Biochemist: The target is a BFN domain-containing protein from Amnibacterium: MIPVEFERVDLRDGRGVIWLASSAQHDGAGFRLPVWVGDREAAVVQIAADGLRSARPLTIDLLQRVLHDFDLRLIDVAITAVQEGLLHAALTIEDGTRRRAVDCRPSDALALALRERAPIAVAPEVAHTAGVPLD

The starting binder is a nanobody: EVQLVESGGGLVQPGGSLRLSCVGSGRIFNFMTVGWYRQAPGQEPEFLARITSNGGTTYADSVKGRFTISRDLAKSTVYLQMDYLKPEDTAVYYCNAELKHIDLEAWGQGTQVTVSS

This is the structural model for those sequences.
């Protein structure tokens, strides 16, 4: 797994793109990963990035509350695969000493990671297939 | 919370022009629909113009052709260019920003526009 950092969210053609950038170089130059999402998903990620809370809790805030209330900890999130042009993501959640992977949308994983300040990583095959040069 | 700051108001002669600015805090502002409203004393607020995050615009009939709304995403700023100003355009002008599907809304403090000889 290759560590990445959230860089920014841009709006493009009525959609959003979440940019992730490599924290360390593997095989030479770094990379950026574009994560294409709908405009509503992009807004949720941007709200998380800005540290904002809405008047009514967002679904991601509810999830965060459930994790905390049941003493579950988000260890990290990952972009795990690209299949038919779609990126797949997973949460690693710890219950005491057990760890479980939970599949979810990239936007949800990234929003939760921003809320929790959890590490983000990308599978090497995703970086190779979907990544672009950092510069 | 999203904070909005209007600027660019002032005193102008009839037939003159002004450009109002609405600067929003945080990058979330760029995802919001931003509108301009005005209110004269003792009157209800009047919708003037609106711009969506993807650049779509809507104008009230009373200002169509004279006012132009635009946005600069890099500066997190929305503008209202007002041309051919008339005394009846005198009011406090407010910007509003919203994302209705998540109940996020903000208003600016207002900026005074006075059109007088």

Where do they meet?

Structural biologist: Mainly along the target's helix from Asp39 to Asp50, with a neighbouring strand and loop. Numbering is sequential along each chain, not an antibody scheme. In the binder's CDR1, Arg27 forms a salt bridge with target Asp10 and hydrogen-bonds to Asp50 and the Val9 backbone, while binder Ile28 and Phe31 lie against the helix. In CDR3, His101 meets target Arg40, and Ile102 meets target Ile47 and Leu58. Nothing here is measured; all structures and effects on binding are predictions.

Biochemist: In the first trial, is predicted binding worse or better with Gly26 to Val and Ile102 to Arg?

Structural biologist: Neither; it is about unchanged, so the starting design remains the incumbent, our best so far. Val26 rests against target Asp50, which glycine only grazes. Arg102 gives up isoleucine's hydrophobic contacts and finds no steady partner. The gain and loss may cancel.

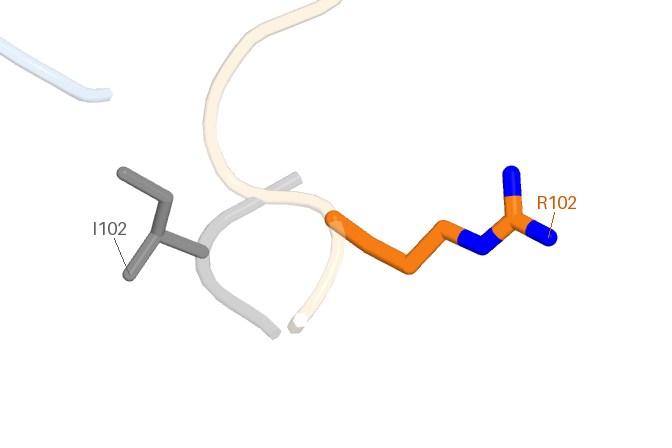
Ile102 to Arg, overlaid with the old side chain gray and the new orange; target residues, blue in close-ups, are too distant to appear here. Here and below, any dashes link polar atoms that lie close in one sampled model; the text follows the consensus of the predictions, so the two can differ.

Biochemist: Is modelled binding impaired by His101 to Trp?

Structural biologist: Not at all; it's predicted to be enhanced, and this becomes the incumbent. Tryptophan keeps histidine's contact with target Arg40 and also reaches Val44. Its larger ring probably covers more of the helix's nonpolar surface.

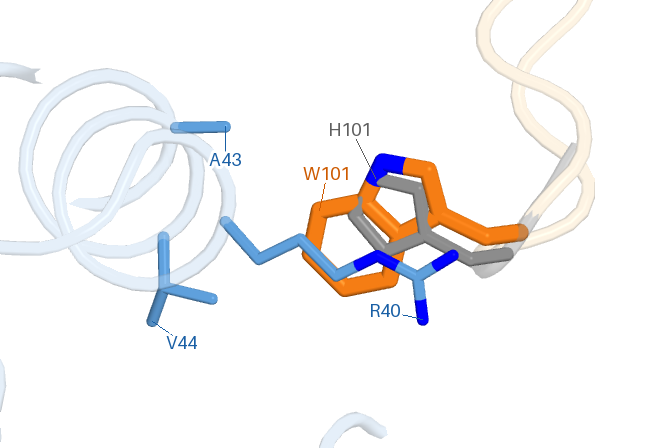
His101 to Trp, with target Arg40, Ala43 and Val44.

Biochemist: Does Arg27 to Leu with Ile28 to Leu retain, exceed or fall short of the incumbent's predicted binding?

Structural biologist: It falls far short. Leu27 loses arginine's salt bridge and hydrogen bonds, and merely brushes target Gln46. Leu28 keeps target Gln46 and Ile47 but loses Ala43, Leu52 and its backbone hydrogen bond to Asp50. Stripping out polar anchors probably hurts, though either edit could contribute.

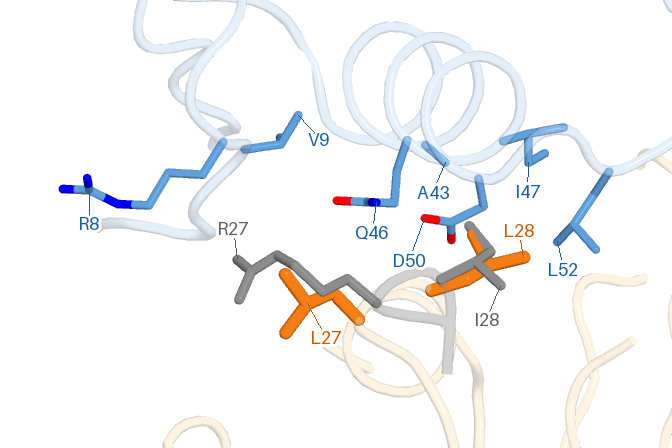
Arg27 to Leu and Ile28 to Leu, with target Val9, Gln46, Ile47 and Asp50.

Biochemist: With Trp101 to Leu and Ile102 to Val, is the binder expected to become less sticky?

Structural biologist: No, about equally sticky in the prediction, so the incumbent stays. Leu101 trades target Arg40 and Val44 for Ile47 and Leu58, while Val102 keeps isoleucine's partners and adds target Ser54. Binder Leu99 gains target Ile47, and CDR1 contacts rearrange, with Arg27 losing its backbone bond to target Asp50. One hydrophobic patch seems to substitute for another.

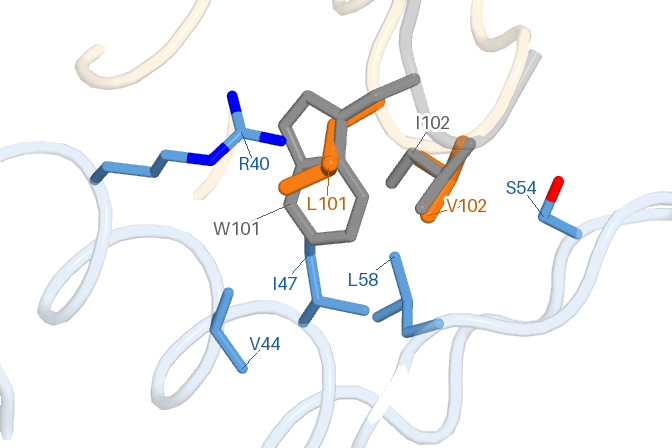
Trp101 to Leu and Ile102 to Val, overlaid, with target Arg40, Val44, Ile47, Ser54 and Leu58.

Biochemist: Would Ile28 to Trp with Leu99 to Phe tighten or loosen the modelled grip?

Structural biologist: Loosen it. Trp28 still hydrogen-bonds to target Asp50, but no longer through its backbone, and loses Ala43. Binder Arg27 abandons target Val9 and Asp10 for a salt bridge with Asp50. Phe99, like leucine, hardly reaches the target. Bulk at position 28 may displace CDR1.

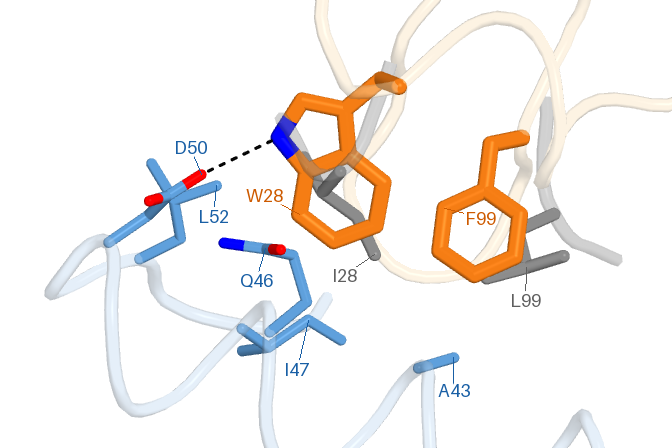
Ile28 to Trp and Leu99 to Phe, with target Ala43, Gln46, Ile47, Asp50 and Leu52.

Biochemist: If Arg27 to Thr and Phe31 to Ser were made, would predicted binding suffer?

Structural biologist: Yes, severely. The variant has no reliable placement on the target, so its contacts can't be read. The edits remove both arginine's charge pairing and phenylalanine's packing between the target's strand and helix, which small polar residues presumably cannot replace.

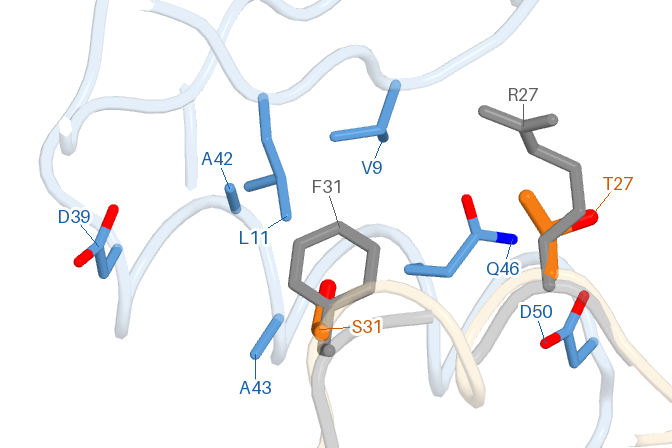
Arg27 to Thr and Phe31 to Ser, with target Val9, Leu11, Ala42, Gln46 and Asp50.

Biochemist: Is computed binding worse or better with Ile28 to Phe and Trp101 to Asp?

Structural biologist: Far worse. Phe28 loses target Ala43 and its backbone bond to Asp50, and binder Arg27 again swaps the target's strand for Asp50. Asp101 forms a salt bridge with target Arg40 but gives up tryptophan's packing. Neither the new charge pairs nor added CDR2 contacts appear to compensate.

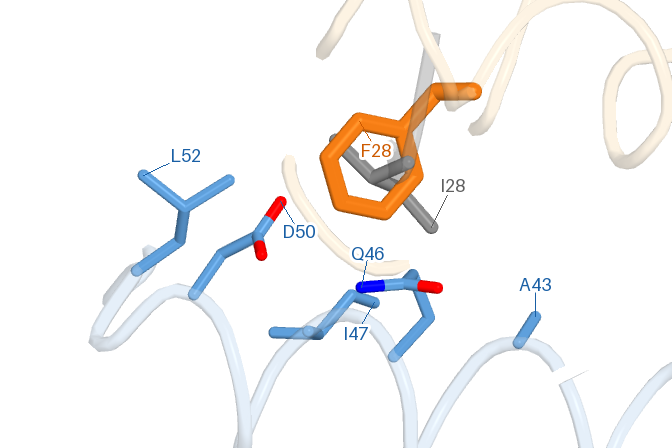
Ile28 to Phe, with target Ala43, Gln46, Ile47, Asp50 and Leu52.

Biochemist: Is predicted binding impaired by Ile28 to Leu with Trp101 to Leu?

Structural biologist: Yes, impaired. Leu28 holds only target Gln46 and Leu52, and binder Arg27 loses its bonds to target Val9, Asp10 and Asp50. Leu101 moves from target Arg40 and Val44 to Ile47. Since Leu101 is tolerated alongside Val102, suspicion falls on position 28.

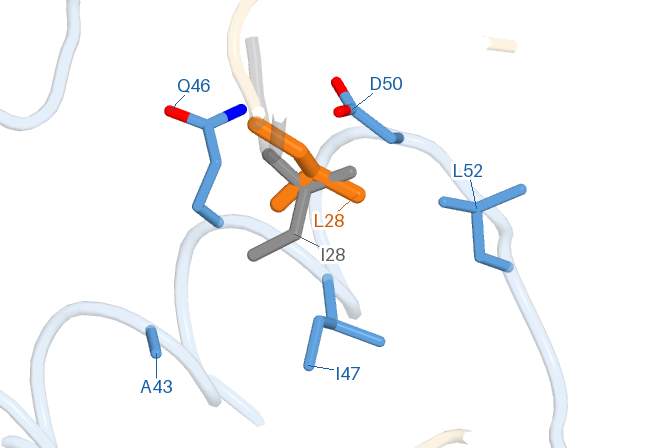
Ile28 to Leu in the double variant, with target Ala43, Gln46, Ile47, Asp50 and Leu52.

Biochemist: Does Ile28 to Leu alone retain, exceed or fall short of the incumbent's computed binding?

Structural biologist: It falls short. Leucine loses target Ala43 and Leu52, and the backbones of binder residues 27 and 28 both release target Asp50. The two isomers differ in shape: isoleucine branches at the beta carbon, next to the backbone, which may hold the loop in position for hydrogen bonding.

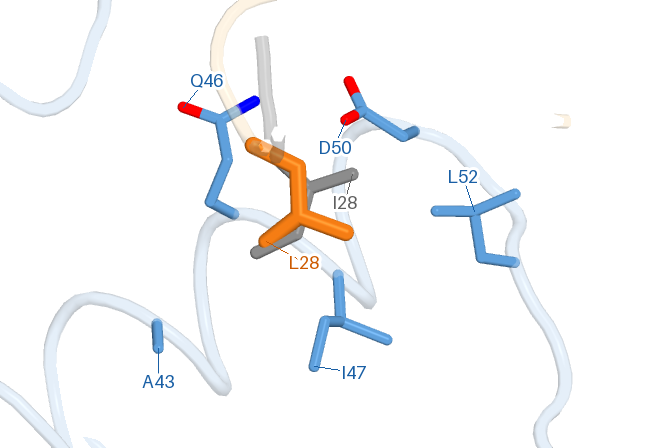
Ile28 to Leu alone, with target Ala43, Gln46, Ile47, Asp50 and Leu52.

Biochemist: With Gly26 to Ile and Ser53 to Lys, does the modelled binder become less sticky?

Structural biologist: No, it's predicted to be stickier, and both edits join Trp101 in the incumbent. Ile26 leans on target Asp50. In CDR2, where serine only skims target Leu11, Lys53 lies against it and forms a salt bridge with Asp39. Lysine's hydrocarbon stem and charged tip suit that pair, though neither edit is isolated. Target Leu52 also passes from binder Ile28 to Leu104.

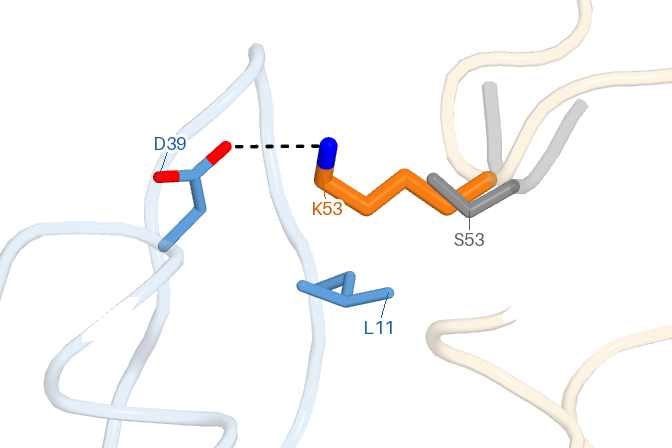
Ser53 to Lys, with target Leu11 and Asp39.

Biochemist: Would Phe31 to Leu tighten or loosen the predicted grip?

Structural biologist: Loosen it. Leucine keeps target Leu11, Ala43 and Gln46 but misses Val9 and Ala42, and binder Arg27 loses its bond to the target's Val9 backbone. The aromatic ring probably fills the space between strand and helix more completely.

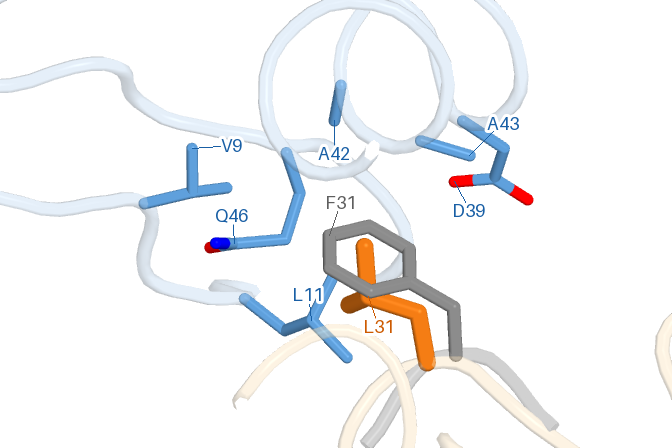
Phe31 to Leu, with target Val9, Leu11, Ala42, Ala43 and Gln46.

Biochemist: If Trp101 to Tyr and Asp103 to Trp were made, would modelled binding suffer?

Structural biologist: Yes, it would. Tyr101 keeps target Arg40 but loses Val44. Trp103 rests against target Arg56, but cannot form aspartate's salt bridge with it. Either loss could be responsible.

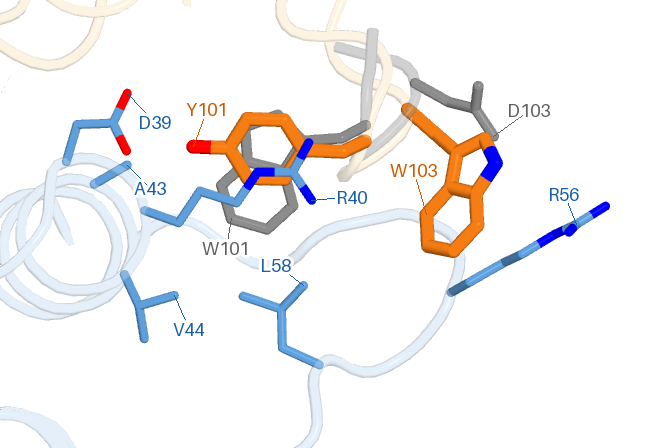
Trp101 to Tyr and Asp103 to Trp, with target Arg40, Val44, Arg56 and Leu58.

Biochemist: Is predicted binding worse or better with Phe31 to Arg and Trp101 to Leu?

Structural biologist: Far worse. Of phenylalanine's partners, Arg31 keeps only target Leu11, adding a hydrogen bond to its backbone. The whole binder shifts: Leu101 lands on target Asp39 and Arg40, and binder Lys53 loses its salt bridge. A charge probably fits poorly in the largely nonpolar space around position 31.

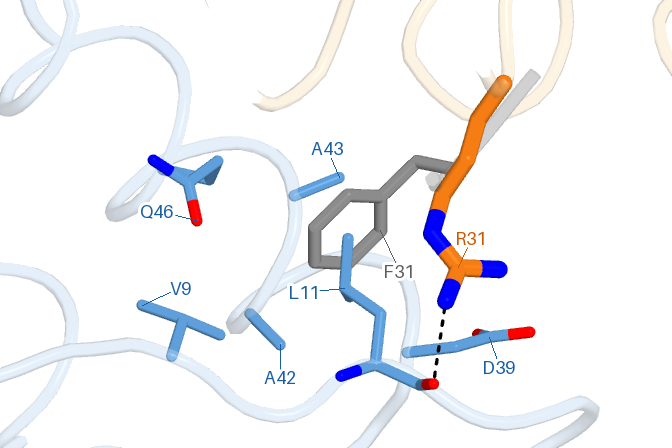
Phe31 to Arg, with target Val9, Leu11, Asp39, Ala42, Ala43 and Gln46.

Biochemist: Is computed binding impaired by Ile28 to Thr with Trp101 to Leu?

Structural biologist: Not at all; it's predicted to be enhanced, and both edits enter the incumbent. Thr28 gives up isoleucine's helix packing but keeps the backbone bond to target Asp50, adds a side-chain hydrogen bond to it and touches Leu52. Leu101 leaves target Arg40 and Val44 for Leu58, while binder Leu99 gains target Ile47. Threonine is also beta-branched, so it may preserve the loop's shape while offering a hydroxyl, although the gain belongs to the pair. One possible cost is that binder Arg27 sits near the like-charged target Arg8.

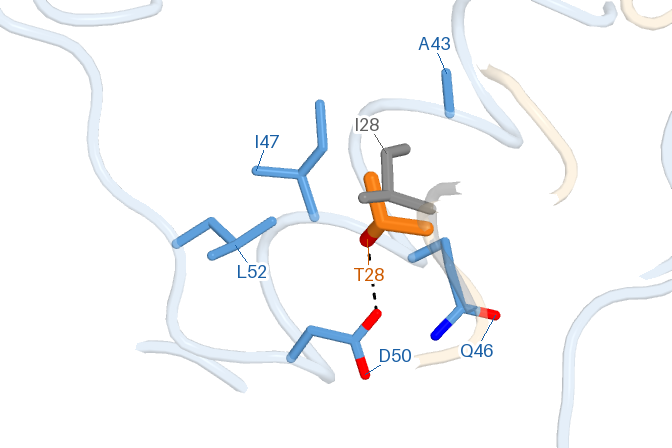
Ile28 to Thr, with target Ala43, Gln46, Ile47, Asp50 and Leu52.

Biochemist: Does Asn54 to Lys with Leu101 to Thr retain, exceed or fall short of the incumbent's predicted binding?

Structural biologist: It falls short. Binder position 54 only grazes target Gly14 and Asp39 with either residue. Thr101 loses target Leu58 without finding a replacement, which makes it the likelier cause.

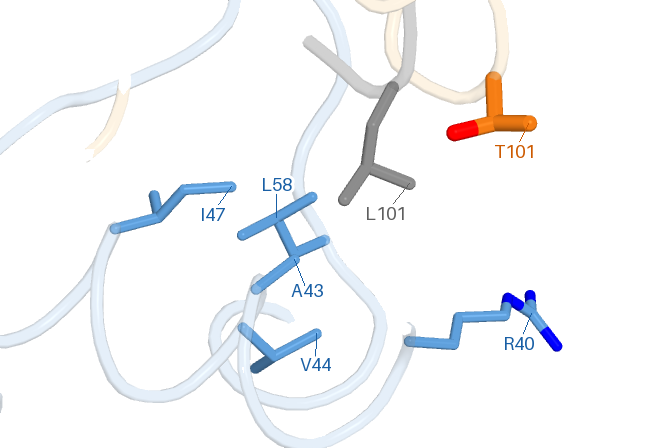
Leu101 to Thr, with target Arg40, Val44, Ile47 and Leu58.

Biochemist: With Leu101 to Gly, is the binder expected to become less sticky?

Structural biologist: Yes, less sticky in the prediction. Glycine has no side chain to reach target Leu58. Binder Leu99 also loses target Ile47, and binder Ile102 its packing against target Ser54, suggesting that Leu101 helps seat its neighbours.

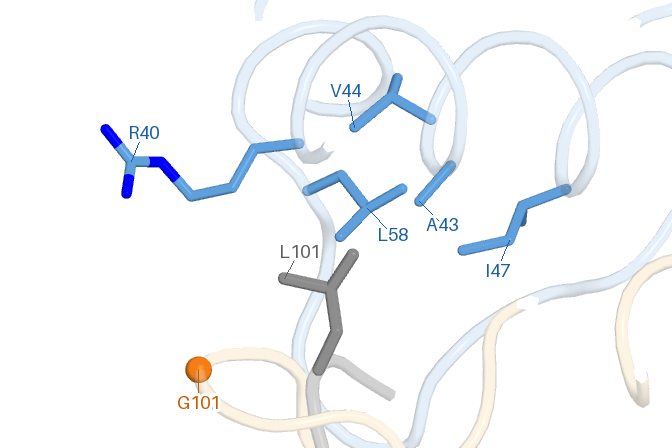
Leu101 to Gly, with target Arg40, Val44, Ile47 and Leu58.

Biochemist: Which design is best overall?

Structural biologist: The one carrying Gly26 to Ile, Ile28 to Thr, Ser53 to Lys and His101 to Leu. Its interface is confidently modelled, and its predicted binding is far better than the starting design's: EVQLVESGGGLVQPGGSLRLSCVGSIRTFNFMTVGWYRQAPGQEPEFLARITKNGGTTYADSVKGRFTISRDLAKSTVYLQMDYLKPEDTAVYYCNAELKLIDLEAWGQGTQVTVSS

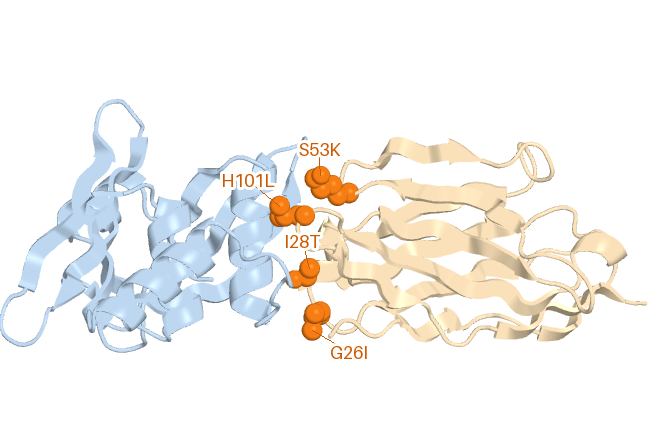
The final complex, with the target pale blue, the binder pale orange and side chains that differ from the start as orange spheres.

Biochemist: What does this target want from a binder?

Structural biologist: The predictions favor a CDR1 anchored by Arg27 at target Asp10 and Val9, with Phe31's ring between strand and helix. Position 28 does best with a compact, beta-branched residue that keeps its backbone bond to target Asp50. A hydrophobic Ile26 and a positive Lys53, the latter facing target Asp39, are favored together. In CDR3, position 101 suits a sizeable hydrophobic side chain, tryptophan toward target Val44 or leucine toward Leu58, with binder Leu99 and Ile102 covering target Ile47.

The predictions disfavor leucine at 28 or 31 and glycine at 101. On the less certain evidence of paired edits, they also argue against aromatics at 28, polar or charged residues at 31, small polar residues at 101, and replacing the binder's Arg27 or Asp103.